# Substitutions in a minibinder against a peptidylprolyl isomerase

The target is a eukaryotic peptidylprolyl isomerase: MPPKPKTILDKVLVAIEDLKSPTGSSRQALAKYLKEHFEHDNPSALKRALDKAVSDGRLEQRGQSYLVPGVTYDAPEEERVEIEVLSEGFEESGRCEKGDQVCVTYVGRLKATGEVFERSRGPFRFTLGYGEVIKGWEEGVLGMKVDETRRLTIPPKLAYGKRGSPPEIPEDATLVFEMTMLRFEPVV

The starting minibinder has 66 residues: SRDEEVRDKIRQYLILSLGVHQLLESYGYDDSYQFIKNNVTAEEILAVESPSDFYKLVARKAEEAQ

Predicted complex (target, then binder):
């Protein structure tokens, strides 16, 4: 176990490691962490320690955030779509791009229960990249080939979030779509 | 039935279209399905062919209802 931090910088290093931000930890996030976990409530002392640590090469500053050099963290799972290719599509079709009109079929389920909340009743058409559909579809459909089938696991931040879409989609719902690309073509 | 087809289409587009719940909330409506059921005709719903068409239709009806 690491020793208990004594200096402001030692407390900051603990905070950065615990927060695990992929883009770095902001001064506000560090101040909040130090106040809550170490009873440190001195913003001026924190700023001076951060400035010195950057000057000394002990931290790296990117914009308003601070990182430990050489240390990286992955984006949280709740901010990306998990994509699984279930069936390869037609190789010669190429891959759909932003701006294409696409037609898909799908079955949507709640991850928590497996219950189908919606399915296509024929081809469903939209323009990719125009913000017409939930963010998880925008990310998950991009690059599909004709006849490709994907399973998309979409966290609530890329779907309907805390609010859901009652009555079918409860709050904080992770969605699973199995989706097949029927065709795509550029907008004329 | 026609009533089932209209209901299913409203639900499909509410689930898939981005921003319709937020749009209606901005006009003071907190039950999007009920607003659409009460303010958009069956023929208008059945004619919808894209999420953009659905959004524009609902936006127009919300403005008219003010």
């Amino acid at each position: 176990m690491p020793p208990k931090p004594k200096t402001i910088l030692d407390k900051v290093l603990v905070a950065i490691e615990d927060l695990k931000s992929p883009t770095g930890s902001s001064r506000q996030a560090l101040a909040k962490y130090l106040k809550e976990h170490f009873e440190h409530d001195n913003p001026s002392a924190l700023k001076r320690a951060l400035d010195k640590a950057v000057s000394d090469g002990r931290l790296e500053q990117r914009g308003q955030s601070y990182l430990v050099p050489g240390v990286t963290y992955d984006a949280p799972e709740e901010e990306r779509v998990e994509i699984e290719v279930l069936s390869e599509g037609f190789e010669e079709s190429g891959r759909c791009e932003k701006g294409d009109q696409v037609c898909v079929t799908y079955v949507g389920r709640l991850k928590a229960t497996g219950e189908v909340f919606e399915r296509s009743r024929g081809p469903f058409r939209f323009t990719l990249g125009y913000g017409e559909v939930i963010k998880g579809w925008e990310e998950g459909v991009l690059g599909m080939k004709v006849d490709e089938t994907r399973r998309l696991t979409i966290p609530p931040k890329l779907a309907y979030g805390k609010r859901g879409s009652p009555p079918e989609i409860p709050e904080d719902a992770t969605l699973v779509f199995e989706m097949t690309m029927l065709r795509f073509e550029p907008v004329v | 039935s026609r009533d089932e087809e209209v209901r299913d289409k409203i639900r499909q587009y509410l689930i898939l279209s981005l921003g319709v719940h937020q749009l209606l909330e901005s006009y003071g409506y907190d039950d999007s399905y009920q607003f659409i059921k009460n303010n958009v005709t069956a023929e208008e719903i059945l004619a919808v062919e894209s999420p953009s068409d659905f959004y524009k239709l609902v936006a127009r009806k919300a403005e008219e209802a003010q």

Every structure and effect on binding described here is a computed prediction, presumably a reasonable guess, and none has been measured.

1. E25N changes a glutamate in binder helix 2 that forms a salt bridge with target R163. If I had to sum up its predicted effect in a word, it'd be neutral, so the starting design remains the incumbent. The asparagine only grazes R163, which suggests that the salt bridge contributes little.

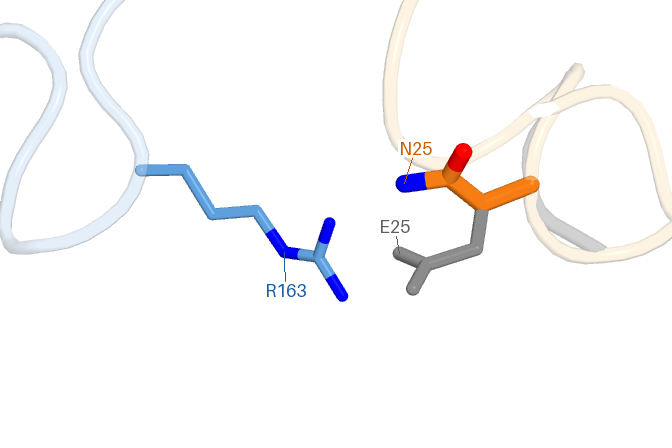
E25N beside target R163, with the old side chain in gray, the new one in orange and target residues in blue. The close-ups each come from a single predicted structure, whose polar contacts are dashed; the discussion ignores those that don't recur across predictions.

2. P51F replaces a proline in binder helix 5 that rests against target F124, F126 and E132. The prediction places it below the incumbent. The variant has no reliable pose to inspect, but a rigid aromatic ring may be hard to fit against this patch.

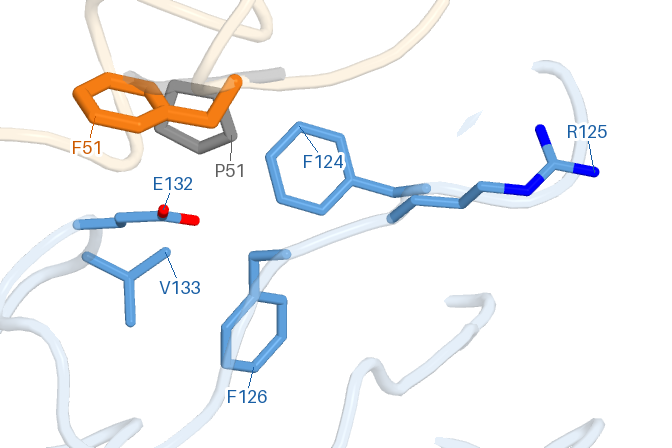
P51F with target F124, R125, F126, E132 and V133.

3. I15Y and E25D come together. Binder I15, in helix 1, lies against target F117, E118 and E168, with its backbone hydrogen-bonded to target Y160, while binder E25 pairs with target R163. With the incumbent as the baseline, the pair lowers predicted affinity. The binder's placement is uncertain. Since position 25 tolerates asparagine, I suspect the bulky tyrosine, although neither substitution is tested alone.

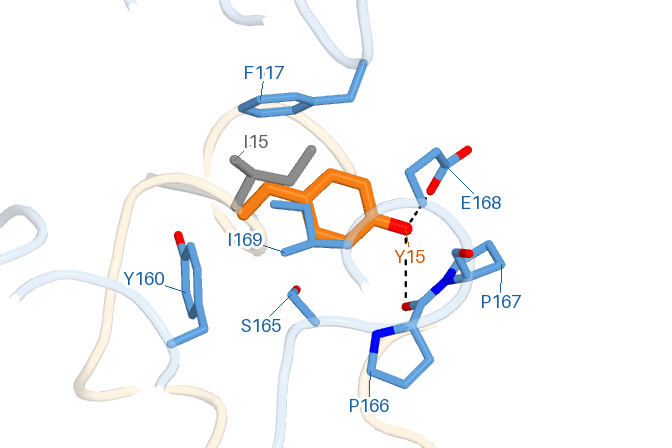
I15Y among target F117, Y160, S165, E168 and I169.

4. I15N and P51M alter both the isoleucine beside target F117, E118 and E168 and the proline on target F124, F126 and E132. The computed affinity shows an improvement, and this variant becomes the incumbent. Binder N15 hydrogen-bonds to target E118, S165 and E168, touches I169 and keeps the backbone bond to Y160. Binder M51 retains the proline's packing partners and adds a main-chain hydrogen bond with target R125. Nearby, binder S17, L18 and S50 gain contacts, while D8 and S52 lose some packing. Either substitution could be responsible: an amide suits the polar neighbors of position 15, and methionine offers a flexible side chain and the backbone NH that proline lacks.

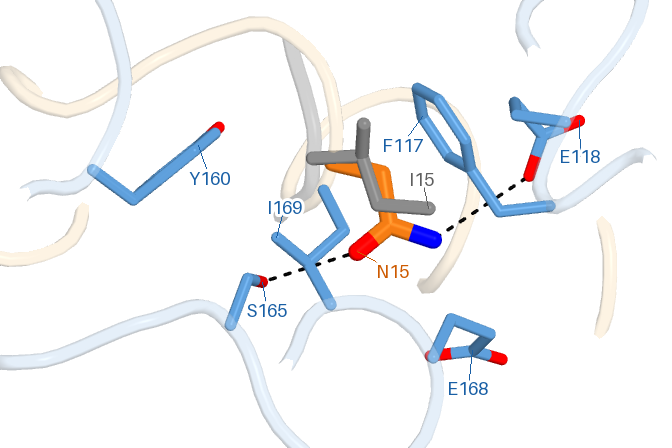
I15N with target F117, E118, Y160, S165, E168 and I169.

5. This trial combines L16T, S17A and Q22R. Binder L16, at the end of helix 1, sits among target Y106, F124, W137 and F177, and its backbone bonds to target I134 and Y160. The binder's loop residue S17 hydrogen-bonds to target E132 and Y160, and its Q22, in helix 2, makes no lasting contact. When these enter the incumbent, predicted binding declines sharply. No dependable pose emerges. A hydroxyl in the aromatic pocket is a plausible cause, though the loss of the serine's side-chain bond may matter too.

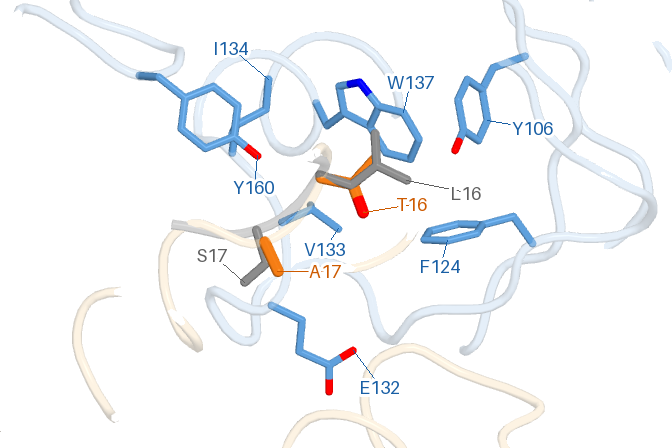
L16T and S17A with target Y106, F124, E132, I134, W137 and Y160.

6. Q12H, L16S and E49W change the pocket leucine and two other binder residues. Q12, in helix 1, hydrogen-bonds to target Y106 and R121 and touches E118, while loop residue E49 just brushes target R125. For this variant, modelled affinity falls steeply. The complex cannot be modelled with confidence, but serine would probably leave the pocket underfilled and bring polarity into it. The other two substitutions may add to the cost.

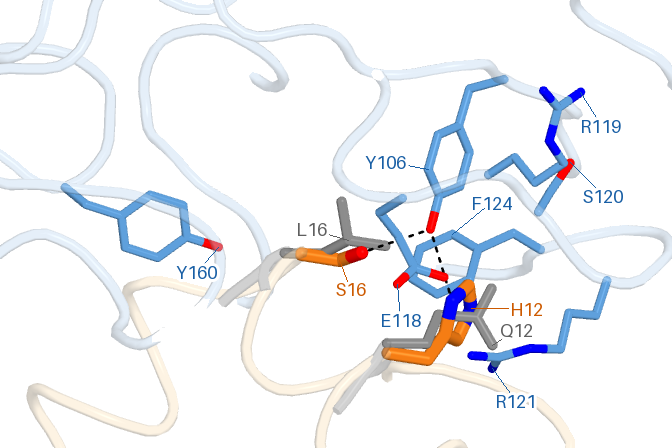
L16S and Q12H with target Y106, E118, R121, F124 and Y160.

7. R11G, L16F and L18F are made together. Binder R11, in helix 1, skims target E118 and P166 through E168, binder L16 fills the aromatic pocket, and binder L18, in helix 2, leans on target Y160 and R163. Summed up briefly, the prediction is much worse. With no trustworthy pose, I can only infer that phenylalanine crowds the pocket at position 16 or that glycine loosens helix 1.

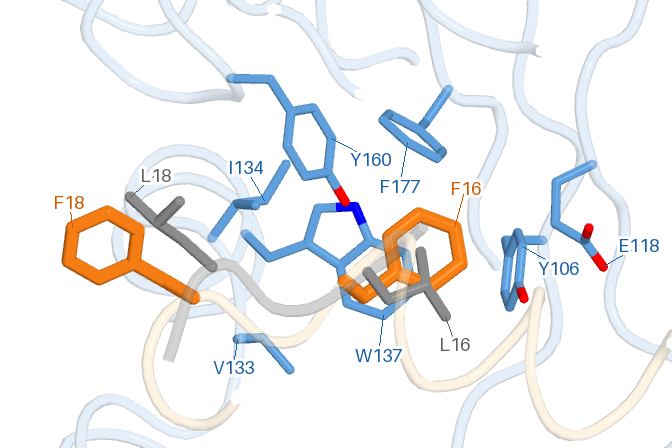
L16F and L18F with target Y106, V133, I134, W137, Y160 and F177.

8. L16V alone shortens the side chain that contacts target Y106, F124, W137 and F177. The calculation ranks it above the incumbent, and it is carried forward. Valine keeps the first three contacts and the backbone bonds to target I134 and Y160, but here falls short of F177. The contacts do not explain the gain; perhaps a compact hydrophobic group seats more easily.

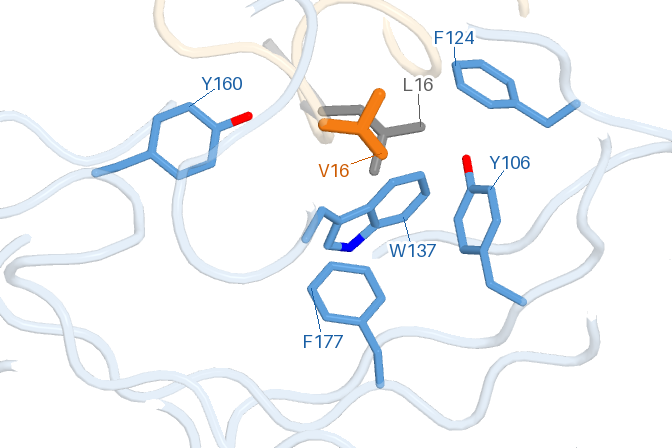
L16V among target Y106, F124, W137, Y160 and F177.

9. E49T changes the binder loop glutamate that lightly touches target R125. Relative to the incumbent, expected affinity stays about at baseline, and the substitution is not kept. Threonine is just as peripheral, which probably explains the result. Binder R11 gains a hydrogen bond to the backbone of target P166, without evident benefit.

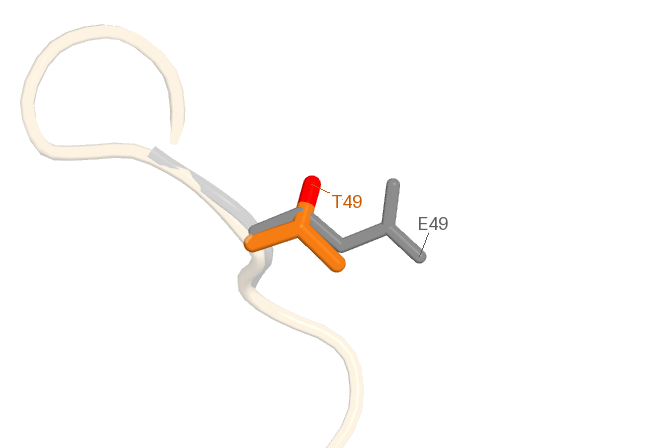
E49T, with no target residue near enough to be drawn.

10. Next come D8R, Q12R and L18F. In the current model, binder D8 in helix 1 touches target R121, binder Q12 bonds to target Y106 and lies against E118 and F124, and binder L18 contacts target Y160 and R163. The predicted affinity marks an improvement, making this the new incumbent. Binder R8 has no persistent contact, and R12 lies along target E118 and R121, despite the latter's like charge. Binder F18 meets target V133 and forms a main-chain bond with E132, while binder G19 forms such bonds with target G131 and E132. Binder V16 now reaches target F177, though binder S17 and H21 lose contacts. The closer backbone pairing with the target loop may drive the gain, but no single substitution can take the credit.

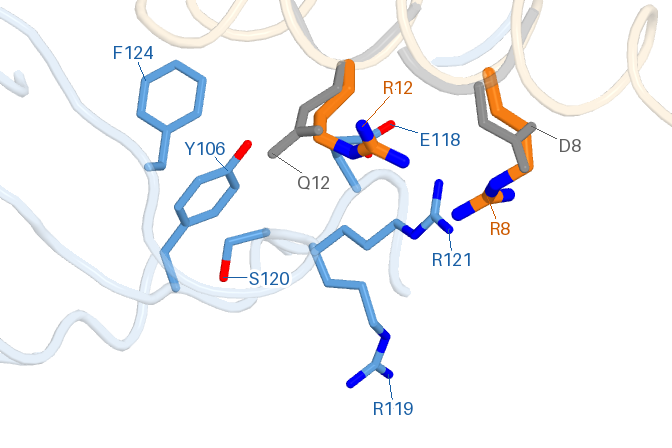
Q12R and D8R with target Y106, E118, R121 and F124.

11. R12K, N15I and M51G touch three sites: the arginine alongside target E118 and R121, the asparagine bonded to target S165 and E168, and the methionine on target F124, F126 and E132. When they are introduced into the incumbent, computed binding drops a long way. The pose is unresolved. Isoleucine cannot make the amide's hydrogen bonds and glycine has no side chain to pack, so two patches probably weaken at once.

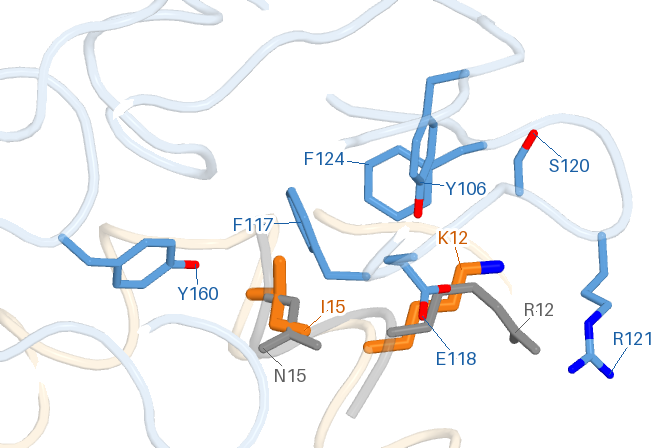
N15I and R12K with target Y106, F117, E118, R121 and Y160.

12. L14F changes a helix 1 residue whose contact with the target is a hydrogen bond from its backbone to Y160. For this variant, predicted affinity declines severely. There is no convincing pose, and that one backbone contact does not account for the loss. The leucine may help the binder hold its own shape in a way that a ring cannot.

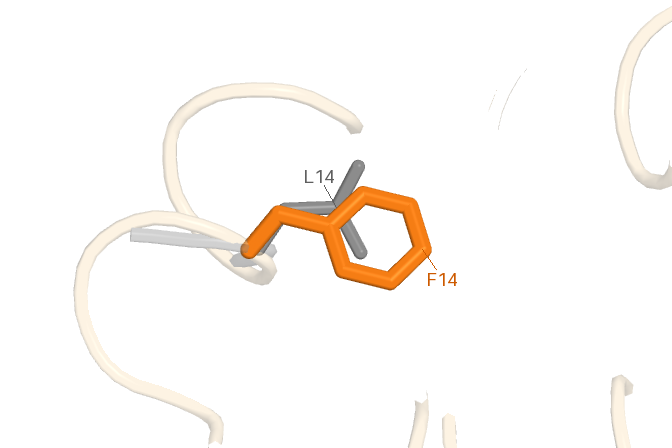
L14F, with no target residue close enough to appear.

13. E5L, R12E and N15I all lie in binder helix 1. E5 has no stable target contact, R12 flanks target E118 and R121, and N15 bonds to target S165 and E168. My short summary of the predicted result is far worse. Binder L5 stays clear of the target, while E12 contacts target Y106, S120, R121 and F124, and binder R11 gains a salt bridge to target E118. Binder I15 still packs but lacks the amide's bonds. Backbone bonds also disappear between binder L14 and V16 and target Y160, and between binder G19 and target G131. These losses seem to outweigh the added contacts.

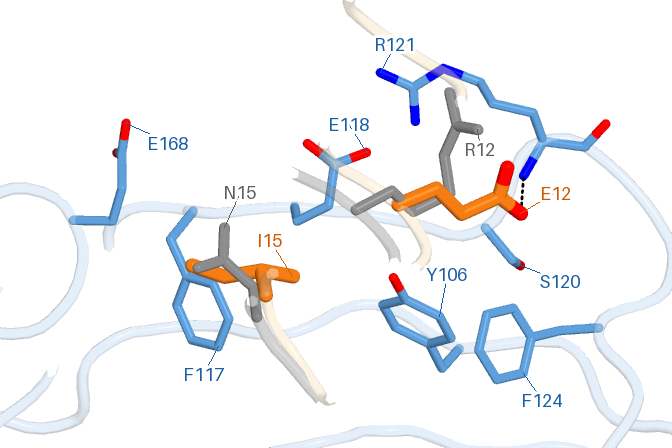
N15I and R12E with target Y106, F117, E118, S120, R121, F124 and E168.

14. E5D and N15R change the same non-contacting glutamate and the asparagine that bonds to target S165 and E168. The prediction puts the pair far below the incumbent. Binder D5 remains off the interface, and R15 forms salt bridges with target E118 and E168. However, the bond to S165 is gone, and binder R11, V16 and G19 lose contacts with target E168, Y106 and E132, respectively. The long arginine probably competes with R11 and shifts the binder, even though its charge matches the site.

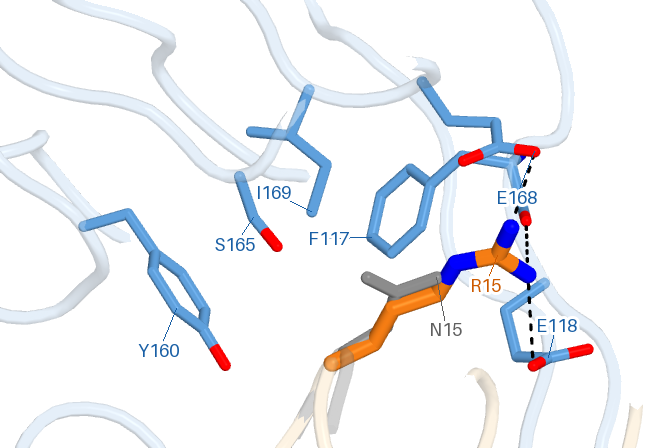
N15R with target F117, E118, Y160, S165, E168 and I169.

15. Y13F, V16S and F18D replace the helix 1 tyrosine resting on target F124, the valine in the aromatic pocket and the phenylalanine against target V133. Taking the incumbent as the baseline, they greatly lower modelled affinity. No pose is reliable enough to read. Turning two hydrophobic contacts polar is the likely cause, and the aspartate may also repel target E132.

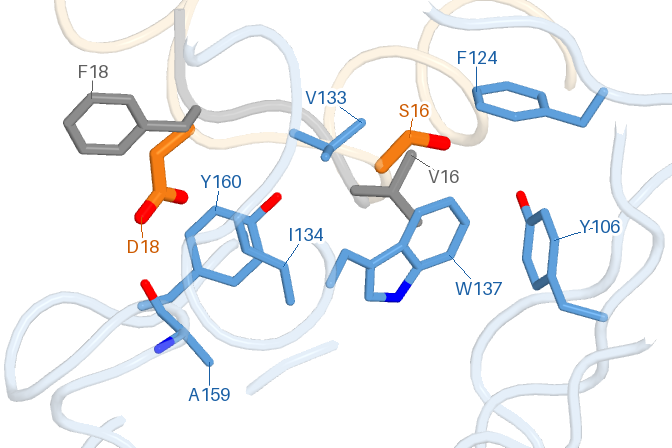
V16S and F18D laid onto the incumbent's pose, with target Y106, F124, V133, I134, W137 and Y160.

The best design overall comes from trial 10. It carries D8R, Q12R, I15N, L16V, L18F and P51M, has a confidently modelled interface, and is predicted to bind far better than the start.

Its sequence is: SRDEEVRRKIRRYLNVSFGVHQLLESYGYDDSYQFIKNNVTAEEILAVESMSDFYKLVARKAEEAQ

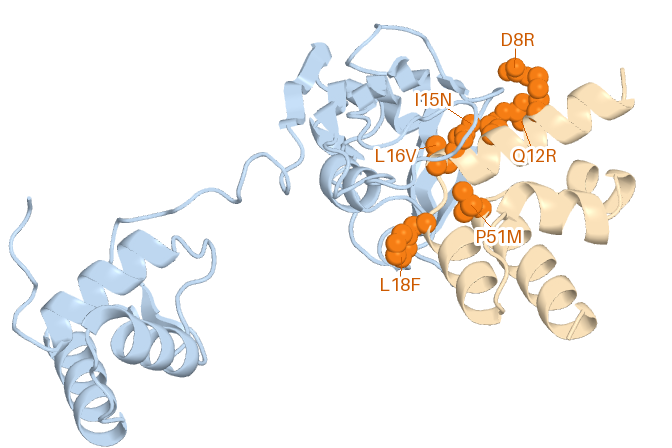
The whole final complex, with the target in pale blue, the binder in pale orange and side chains that differ from the start as orange spheres.

Against this target, the predictions favor a compact hydrophobic residue at binder position 16, in the pocket formed by target Y106, F124, W137 and F177. Valine ranks above leucine, and every variant with serine, threonine or phenylalanine there fares badly, though always alongside other substitutions. At position 15 they favor asparagine, which bonds to target S165 and E168; variants with isoleucine, tyrosine or arginine rank lower. The preferred design also sets methionine 51 against target F124 and F126, phenylalanine 18 against target V133, and arginine 12 beside target E118, although none of these is tested alone.

The predictions also favor preserving the backbone hydrogen bonds from binder residues 14 through 19 to target Y160, I134, G131 and E132. They argue against phenylalanine at 14 or 51, and against adding salt bridges at the expense of that network. Binder positions 25 and 49 appear more forgiving, with little predicted change from asparagine and threonine, respectively.